Interviewer: What surface of the target does this binder cover?

Designer: Mostly a face of beta strands, plus nearby loops and the C-terminal tail, where hydrophobic patches lie among charged side chains. The target is immunity protein 53 of a polymorphic toxin system from Actinoplanes, and the binder is a nanobody. Every structure and binding effect here is inferred by computation, not measured.

Interviewer: The target sequence is: MDFPLRELAPALTARARTWQVLGFAWTIGPVRANGDKPVVKAEFESAGLVGDLMIWVSGEAELSTIRLTDDRVVNKHYDLTTVDDLGVLLDELVLLLTDGTVPDAAMVSRYPSHPV

The starting nanobody, numbered sequentially rather than by an antibody scheme, is: DVQLVESGGGLVQPGGSLRLSCAASGRNNRLILSGWFRQAPGKAREFVVAINFLGTPYDAVSLEGRFTISRDNAKNTVYLQINSLRPEDTAVYYCASSRTVSPRYVGQDDAYTYWGQGTLVTVSS

Computed backbone of the complex, before any changes:
């Protein structure tokens, strides 16, 4: 069953006031064919935040954010089955961005400033 | 936005070595995933190697360890050391990067947002 990639834009638009209050707008790329596994990307950038969301037609999704004030990196993998699952992803993102609540099962790291 | 500039390409003899560099510049140039792809004449672009912001490398299996990637976060530069060069390594080498992590797809073009214009490596026969 293919995840409906075209539902990303409406889901983001439904929360437009939230993004405005947070001080950024999403840039949504085109659905790319990627052989038999189409993908869509959306990203945002503000003075203090960078974020990226990728969703494949399989329902696999990767959410990444960098908080630039302390270089905190938060990454989470999702397996989306329904459009409502995308809504849960976006609600977790809103909590992360508004009050710092890290989603369950997310990875947290810090961007290093030196060679590793 | 982020700009990537490759350098270090050139003409080299079989069995030789070459070091490629990829310097990132621009606003918010913290790169989470950086990698190298190559495209030989008449062929599809193929994954060579990548490194994430923590220094974890991801190699294409078929390259037998001849390609070593490293990263200098202070200089926002990624390096590709190519050893034991063969004529089939002749290609344009592209640096690619992303500000976010997508570890499941490091060998896929769509994991990368920013791309350099390429540097030509020619291995003479």
């Amino acid at each position: 069953m293919d995840f409906p990639l075209r539902e990303l834009a409406p889901a983001l638009t439904a929360r437009a006031r939230t993004w405005q209050v947070l001080g950024f707008a999403w840039t949504i790329g085109p659905v790319r064919a990627n052989g038999d596994k189409p993908v869509v990307k959306a990203e945002f950038e503000s003075a203090g935040l960078v974020g990226d969301l990728m969703i494949w037609v399989s329902g696999e999704a990767e959410l990444s954010t960098i908080r630039l004030t302390d270089d905190r990196v938060v990454n989470k993998h999702y397996d989306l089955t329904t459009v409502d699952d995308l809504g849960v992803l976006l609600d977790e993102l809103v909590l992360l961005l508004t009050d710092g609540t890290v989603p369950d099962a997310a990875m947290v790291s810090r961007y290093p400033s030196h060679p590793v | 936005d982020v700009q990537l500039v490759e350098s270090g390409g050139g003409l080299v003899q079989p069995g030789g070595s070459l070091r490629l560099s990829c310097a990132a510049s621009g606003r918010n140039n913290r790169l989470i995933l950086s990698g190298w792809f190559r495209q030989a004449p008449g062929k599809a672009r193929e994954f060579v190697v990548a490194i994430n912001f923590l220094g974890t490398p991801y190699d294409a299996v078929s390259l037998e360890g001849r390609f070593t990637i490293s990263r200098d976060n202070a200089k926002n530069t990624v390096y590709l050391q190519i050893n034991s060069l063969r004529p089939e390594d002749t290609a344009v080498y592209y640096c690619a990067s992303s500000r976010t992590v997508s570890p499941r797809y490091v060998g896929q073009d769509d994991a990368y947002t920013y791309w350099g214009q390429g540097t030509l490596v020619t291995v003479s026969s």

How do they meet?

Designer: The binder's CDR1 and CDR2 loops lie around target Ile66, Val73 and Tyr111, and its framework meets the tail. CDR3 stretches across the strands toward target Trp56 and Lys37. Each mutant is compared with the parent sequence, meaning the best design so far.

Interviewer: Start with Ser98→Leu in the binder's CDR3. Is binding increased, decreased or unchanged?

Designer: Essentially unchanged, by prediction. Serine only grazes target Asp52, while leucine reaches target Met54. That is a reasonable hydrophobic pairing, but it brings no evident benefit, so the parent sequence keeps serine.

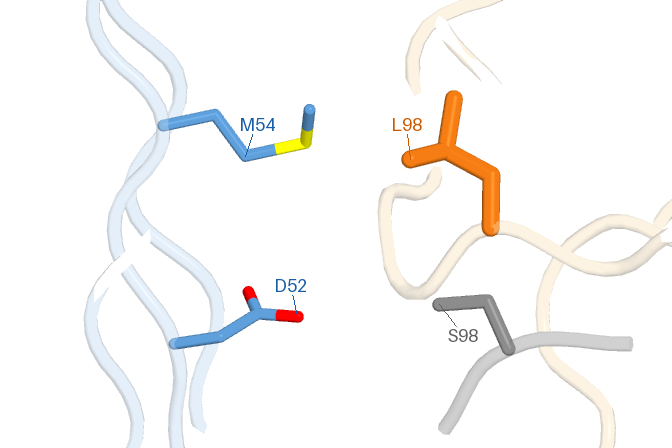
Ser98→Leu beside target Asp52 and Met54, with the old side chain gray, the new one orange and target residues blue. Here and below, any dashes link polar atoms that lie close in one sampled model; the text goes by what most predictions agree on, which may be fewer bonds.

Interviewer: What about Phe53→Ile in CDR2? Is it worth making?

Designer: Probably not; binding is predicted to fall sharply. The phenylalanine rests against target Val73, Ser109, Tyr111 and Pro112, and with isoleucine no reliable bound arrangement emerges. Both are hydrophobic, so I infer that this patch needs the ring's reach and flat shape. Phenylalanine stays.

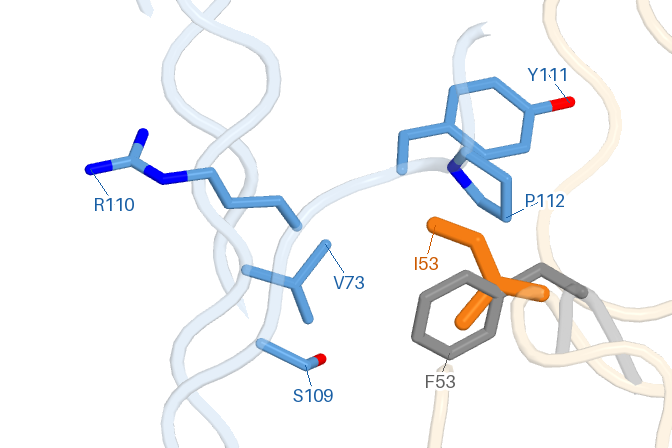
Phe53→Ile with target Val73, Ser109, Arg110, Tyr111 and Pro112.

Interviewer: Take Asn28→Ser, Phe53→Leu and Tyr112→Phe together. Harmful or helpful to the complex?

Designer: Very harmful in the prediction, and none is kept. In the parent sequence, the binder's Asn28 in CDR1 hydrogen-bonds to target Glu45, and its Tyr112 in CDR3 bonds through the backbone to target Lys41. This mutant cannot be placed with confidence. Losing the ring at binder position 53 is a plausible cause, but the substitutions cannot be separated.

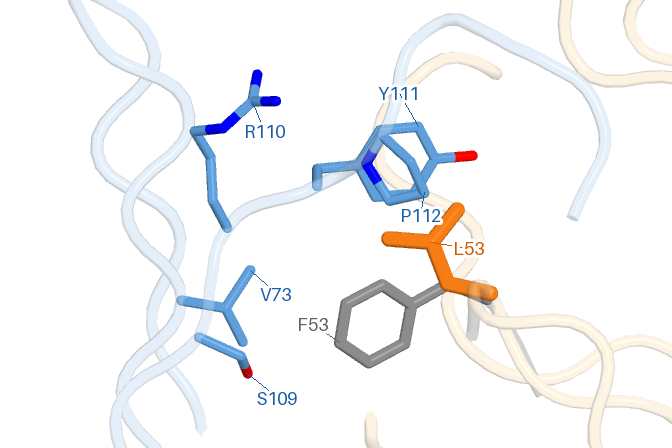
Phe53→Leu, laid onto the earlier design's pose, with target Val73, Ser109, Arg110, Tyr111 and Pro112.

Interviewer: Would the Ala111→Leu mutant, in CDR3, bind better or worse than the parent sequence?

Designer: Better, according to the model. Alanine hardly reaches target Lys41 and Met54, whereas leucine settles against Met54 and Trp56. The longer side chain probably shields that greasy patch from water. The binder's Thr113 also gains a hydrogen bond to target Lys41. This becomes the parent sequence.

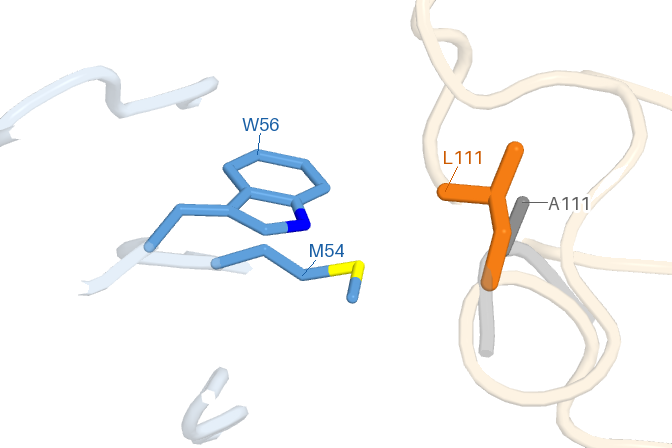
Ala111→Leu with target Met54 and Trp56.

Interviewer: Imagine a version differing from that parent only by Asp110→Pro, next door. How does its affinity compare?

Designer: Higher affinity is predicted. In this parent, the aspartate lies against target Arg32 and Asn34 and hydrogen-bonds to the Asn34 backbone. Proline gives up that bond but still touches both residues, adding contact with target Val39 and a backbone hydrogen bond to target Lys41. Its nonpolar ring suits valine and may also stiffen CDR3 in a useful shape. Proline is carried forward.

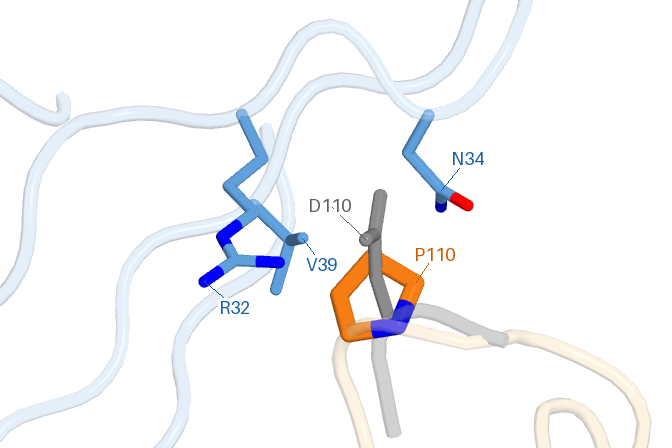
Asp110→Pro with target Arg32, Asn34 and Val39.

Interviewer: How would you classify the effect of Ser102→Arg in CDR3?

Designer: Predicted binding is decreased. Arginine keeps serine's contacts with target Trp56 and Glu62, and adds a salt bridge to target Glu60 and a hydrogen bond to target His77. Elsewhere, though, the binder's Arg99 loses its salt bridge to target Glu45, and its Asn28 stops packing against that glutamate. Fitting the long side chain may shift the loops at a net cost, so serine remains.

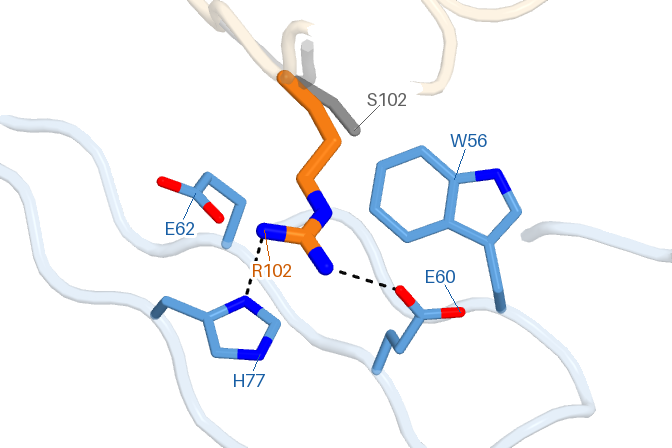
Ser102→Arg with target Trp56, Glu60, Glu62 and His77.

Interviewer: Is Leu54→Phe in CDR2 worthwhile?

Designer: Probably not, as the model expects weaker binding. Either side chain lies against target Ser109, so the ring finds no new partner. Farther off, the binder's Thr100 loses its packing on target Asp52 and Met54 but gains a hydrogen bond to Asp52 and contact with target Glu62. These mixed changes don't clearly explain the decline. Leucine is retained.

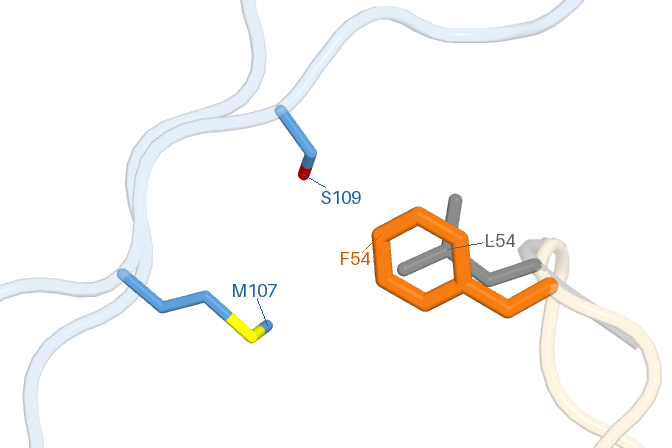
Leu54→Phe with target Met107 and Ser109.

Interviewer: Now Leu31→Phe in CDR1, with Val101→Leu and Thr113→Gly in CDR3. Do they help or harm?

Designer: Together they are predicted to help, and all enter the parent sequence. Binder position 31 keeps its backbone hydrogen bond to target Tyr111. At 101, valine only brushes target Glu62 and Ser64, while the longer leucine rests on target Asn75. Glycine sacrifices threonine's hydrogen bonds to target Lys41 and Glu43. Meanwhile, the framework's Arg71 gains packing and a backbone-to-backbone bond with target Val116. The binder may be seating differently, but no single substitution can take the credit.

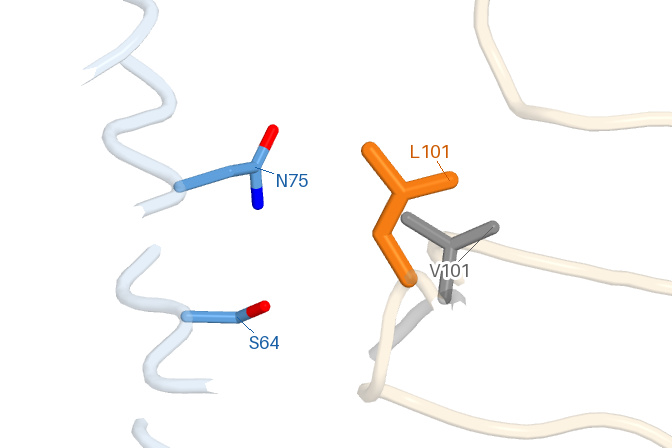
Val101→Leu with target Ser64 and Asn75.

Interviewer: With Phe31→Tyr, Leu101→Val and Tyr112→Gly, is binding better or worse than the parent's?

Designer: Far worse in the prediction, which finds no convincing complex. In the parent, the binder's Phe31 bonds through its backbone to target Tyr111, its Leu101 touches target Asn75, and its Tyr112 has no stable target contact. Earlier designs accommodate valine at 101, so suspicion falls more on the added hydroxyl or on glycine loosening CDR3, though neither is isolated. The parent sequence stands.

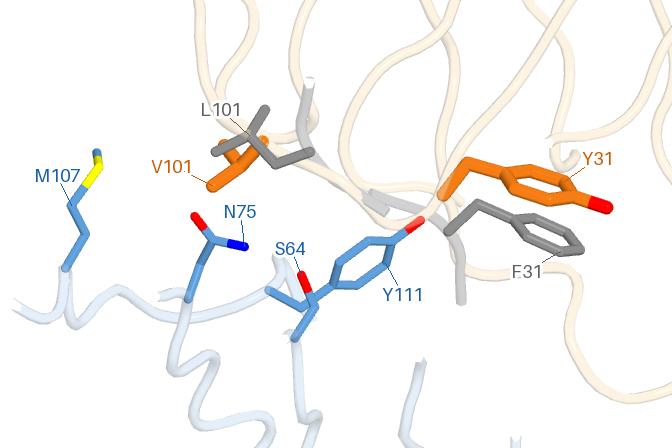
Leu101→Val and Phe31→Tyr with target Ser64, Asn75, Met107 and Tyr111.

Interviewer: Suppose the only differences are Phe53→Leu, Tyr105→Pro and Leu111→Ser. What happens to affinity?

Designer: It is predicted to be much lower, and no dependable pose forms. The mutant removes the ring lying on target Val73 and Tyr111, and the leucine covering target Met54 and Trp56. It also removes a CDR3 tyrosine that packs on target Trp56 and hydrogen-bonds to target Lys37 and Glu60. Any of those losses could contribute, and all three substitutions are dropped.

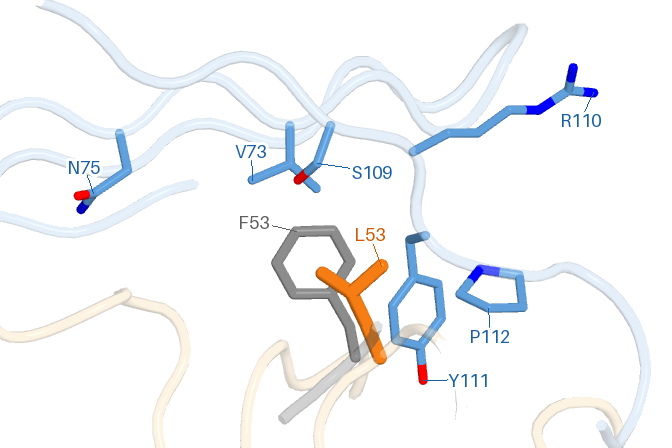
Phe53→Leu with target Val73, Asn75, Ser109, Arg110, Tyr111 and Pro112.

Interviewer: Does Phe53→Val alone increase binding, decrease it or leave it unchanged?

Designer: A large decrease is computed. Valine touches target Tyr111 and Pro112 but misses target Val73 and Ser109, which phenylalanine reaches. The framework also loses its hold on target Val116. As with isoleucine, a smaller branched side chain apparently cannot span the patch, so the parent keeps its ring.

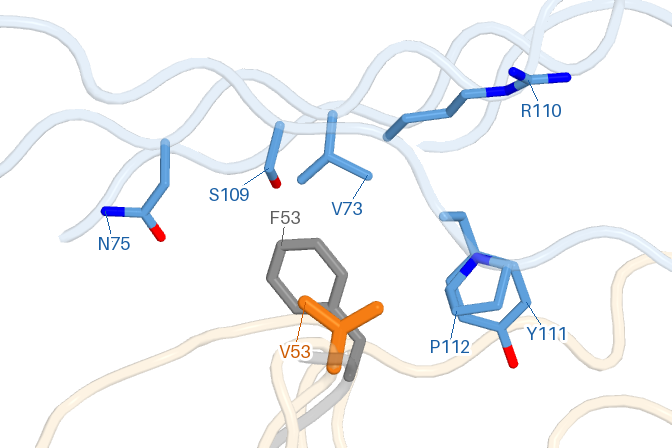
Phe53→Val with target Val73, Asn75, Ser109, Arg110, Tyr111 and Pro112.

Interviewer: And Tyr105→Glu, is that worth having?

Designer: Not for binding; little change is expected. Glutamate loses tyrosine's contact with target Glu60 but still lies against target Lys37 and Trp56. It forms a salt bridge with Lys37 and a hydrogen bond to target Asn34. The new polar interactions plausibly offset the old ones. Tyrosine stays in the parent sequence.

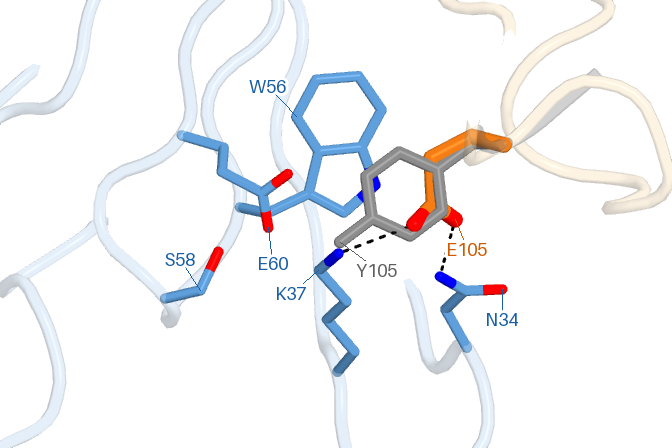
Tyr105→Glu with target Asn34, Lys37, Trp56, Ser58 and Glu60.

Interviewer: Is Gly55→Ala in CDR2 harmful or helpful?

Designer: Neither; it is modelled as roughly neutral. Glycine just skims target Val116, and alanine has no consistent partner. The binder's Leu54 loses contact with target Ser109, and its Arg71 releases target Val116, which suggests that those contacts are dispensable. The substitution is not adopted.

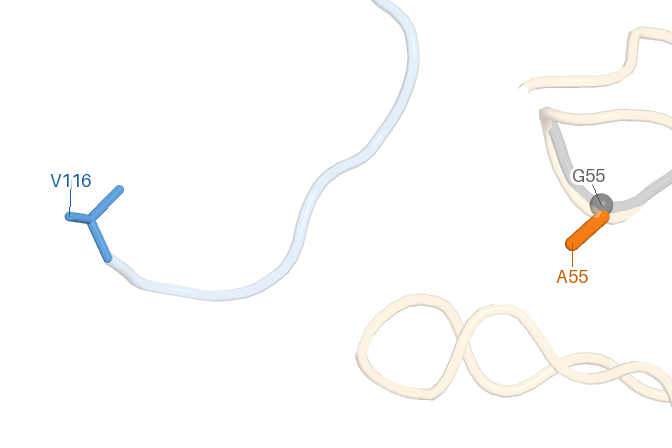
Gly55→Ala with target Val116.

Interviewer: Would Leu111→Tyr bind better or worse than the parent?

Designer: Worse, the model predicts. Tyrosine meets target Met54 and Trp56 just as leucine does, while contacts elsewhere are both gained and lost. The contacts alone don't explain the result, but a rigid ring may fit this patch less comfortably. Leucine is kept.

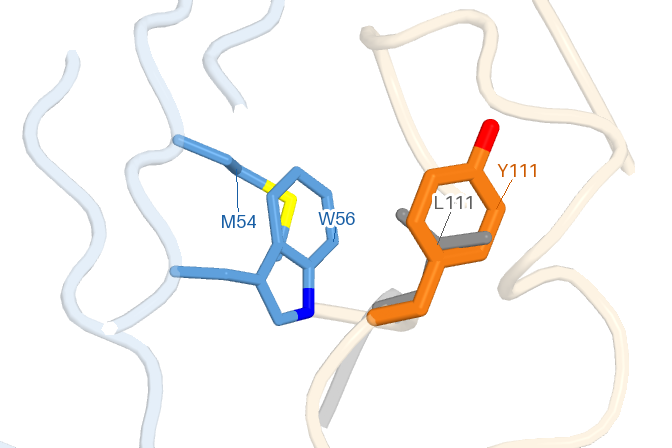
Leu111→Tyr with target Met54 and Trp56.

Interviewer: Picture the parent with only Leu111→Phe. Where does its affinity fall relative to the parent's?

Designer: Lower, by prediction. Phenylalanine keeps target Met54 but loses Trp56, and the binder's Arg99 loses a backbone hydrogen bond to target Ser64. Since both aromatics fall short, tyrosine's hydroxyl is unlikely to be the whole problem. I infer that alanine is too small here and the rings are too bulky or the wrong shape. The parent sequence is unchanged.

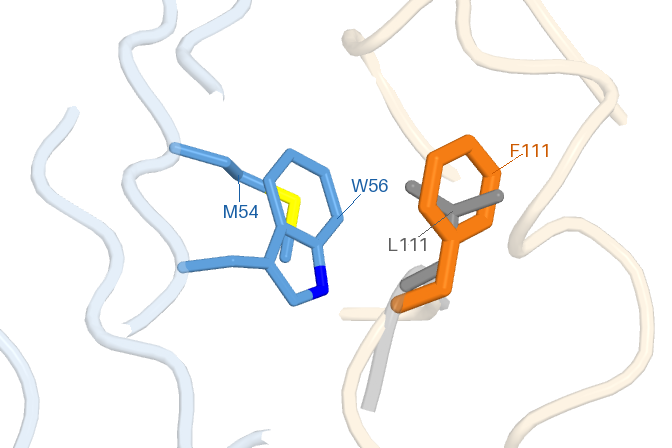
Leu111→Phe with target Met54 and Trp56.

Interviewer: Which design is best overall?

Designer: The one carrying Leu31→Phe, Val101→Leu, Asp110→Pro, Ala111→Leu and Thr113→Gly. It is predicted to bind far better than the start, with a confidently modelled interface. Its sequence is: DVQLVESGGGLVQPGGSLRLSCAASGRNNRFILSGWFRQAPGKAREFVVAINFLGTPYDAVSLEGRFTISRDNAKNTVYLQINSLRPEDTAVYYCASSRTLSPRYVGQDPLYGYWGQGTLVTVSS

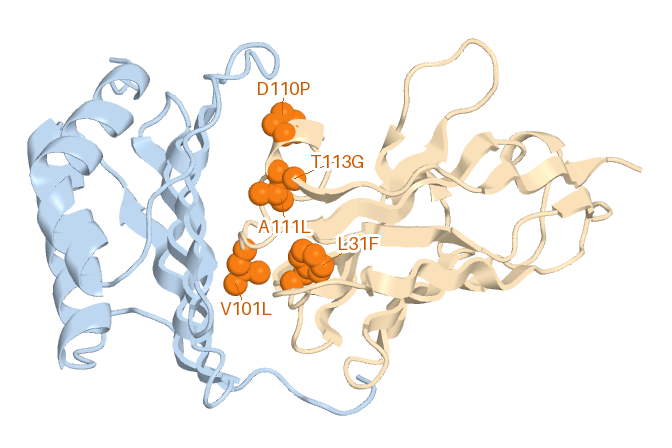
The whole final complex, with the target pale blue, the binder pale orange and side chains that differ from the start as orange spheres.

Interviewer: So what does this target want from a binder?

Designer: The predictions favor phenylalanine at binder position 53, spanning target Val73, Ser109 and Tyr111; leucine at binder 111, covering target Met54 and Trp56; and proline at binder 110, beside target Val39. Phenylalanine at 31, leucine at 101 and glycine at 113 are supported only as a set.

Polar contacts surround that packing. The binder's Asn28 and Arg99 engage target Glu45, its Arg30 pairs with target Asp71, and its Thr100 bonds to target Asp52, though none is varied alone. Binder position 105 accepts either tyrosine or glutamate against target Lys37 and Trp56.

The predictions argue against smaller aliphatic side chains at binder position 53, aromatic rings at 111, phenylalanine at 54 and arginine at 102. They favor side chains sized to each hydrophobic patch, and an added contact or salt bridge does not by itself mean stronger predicted binding.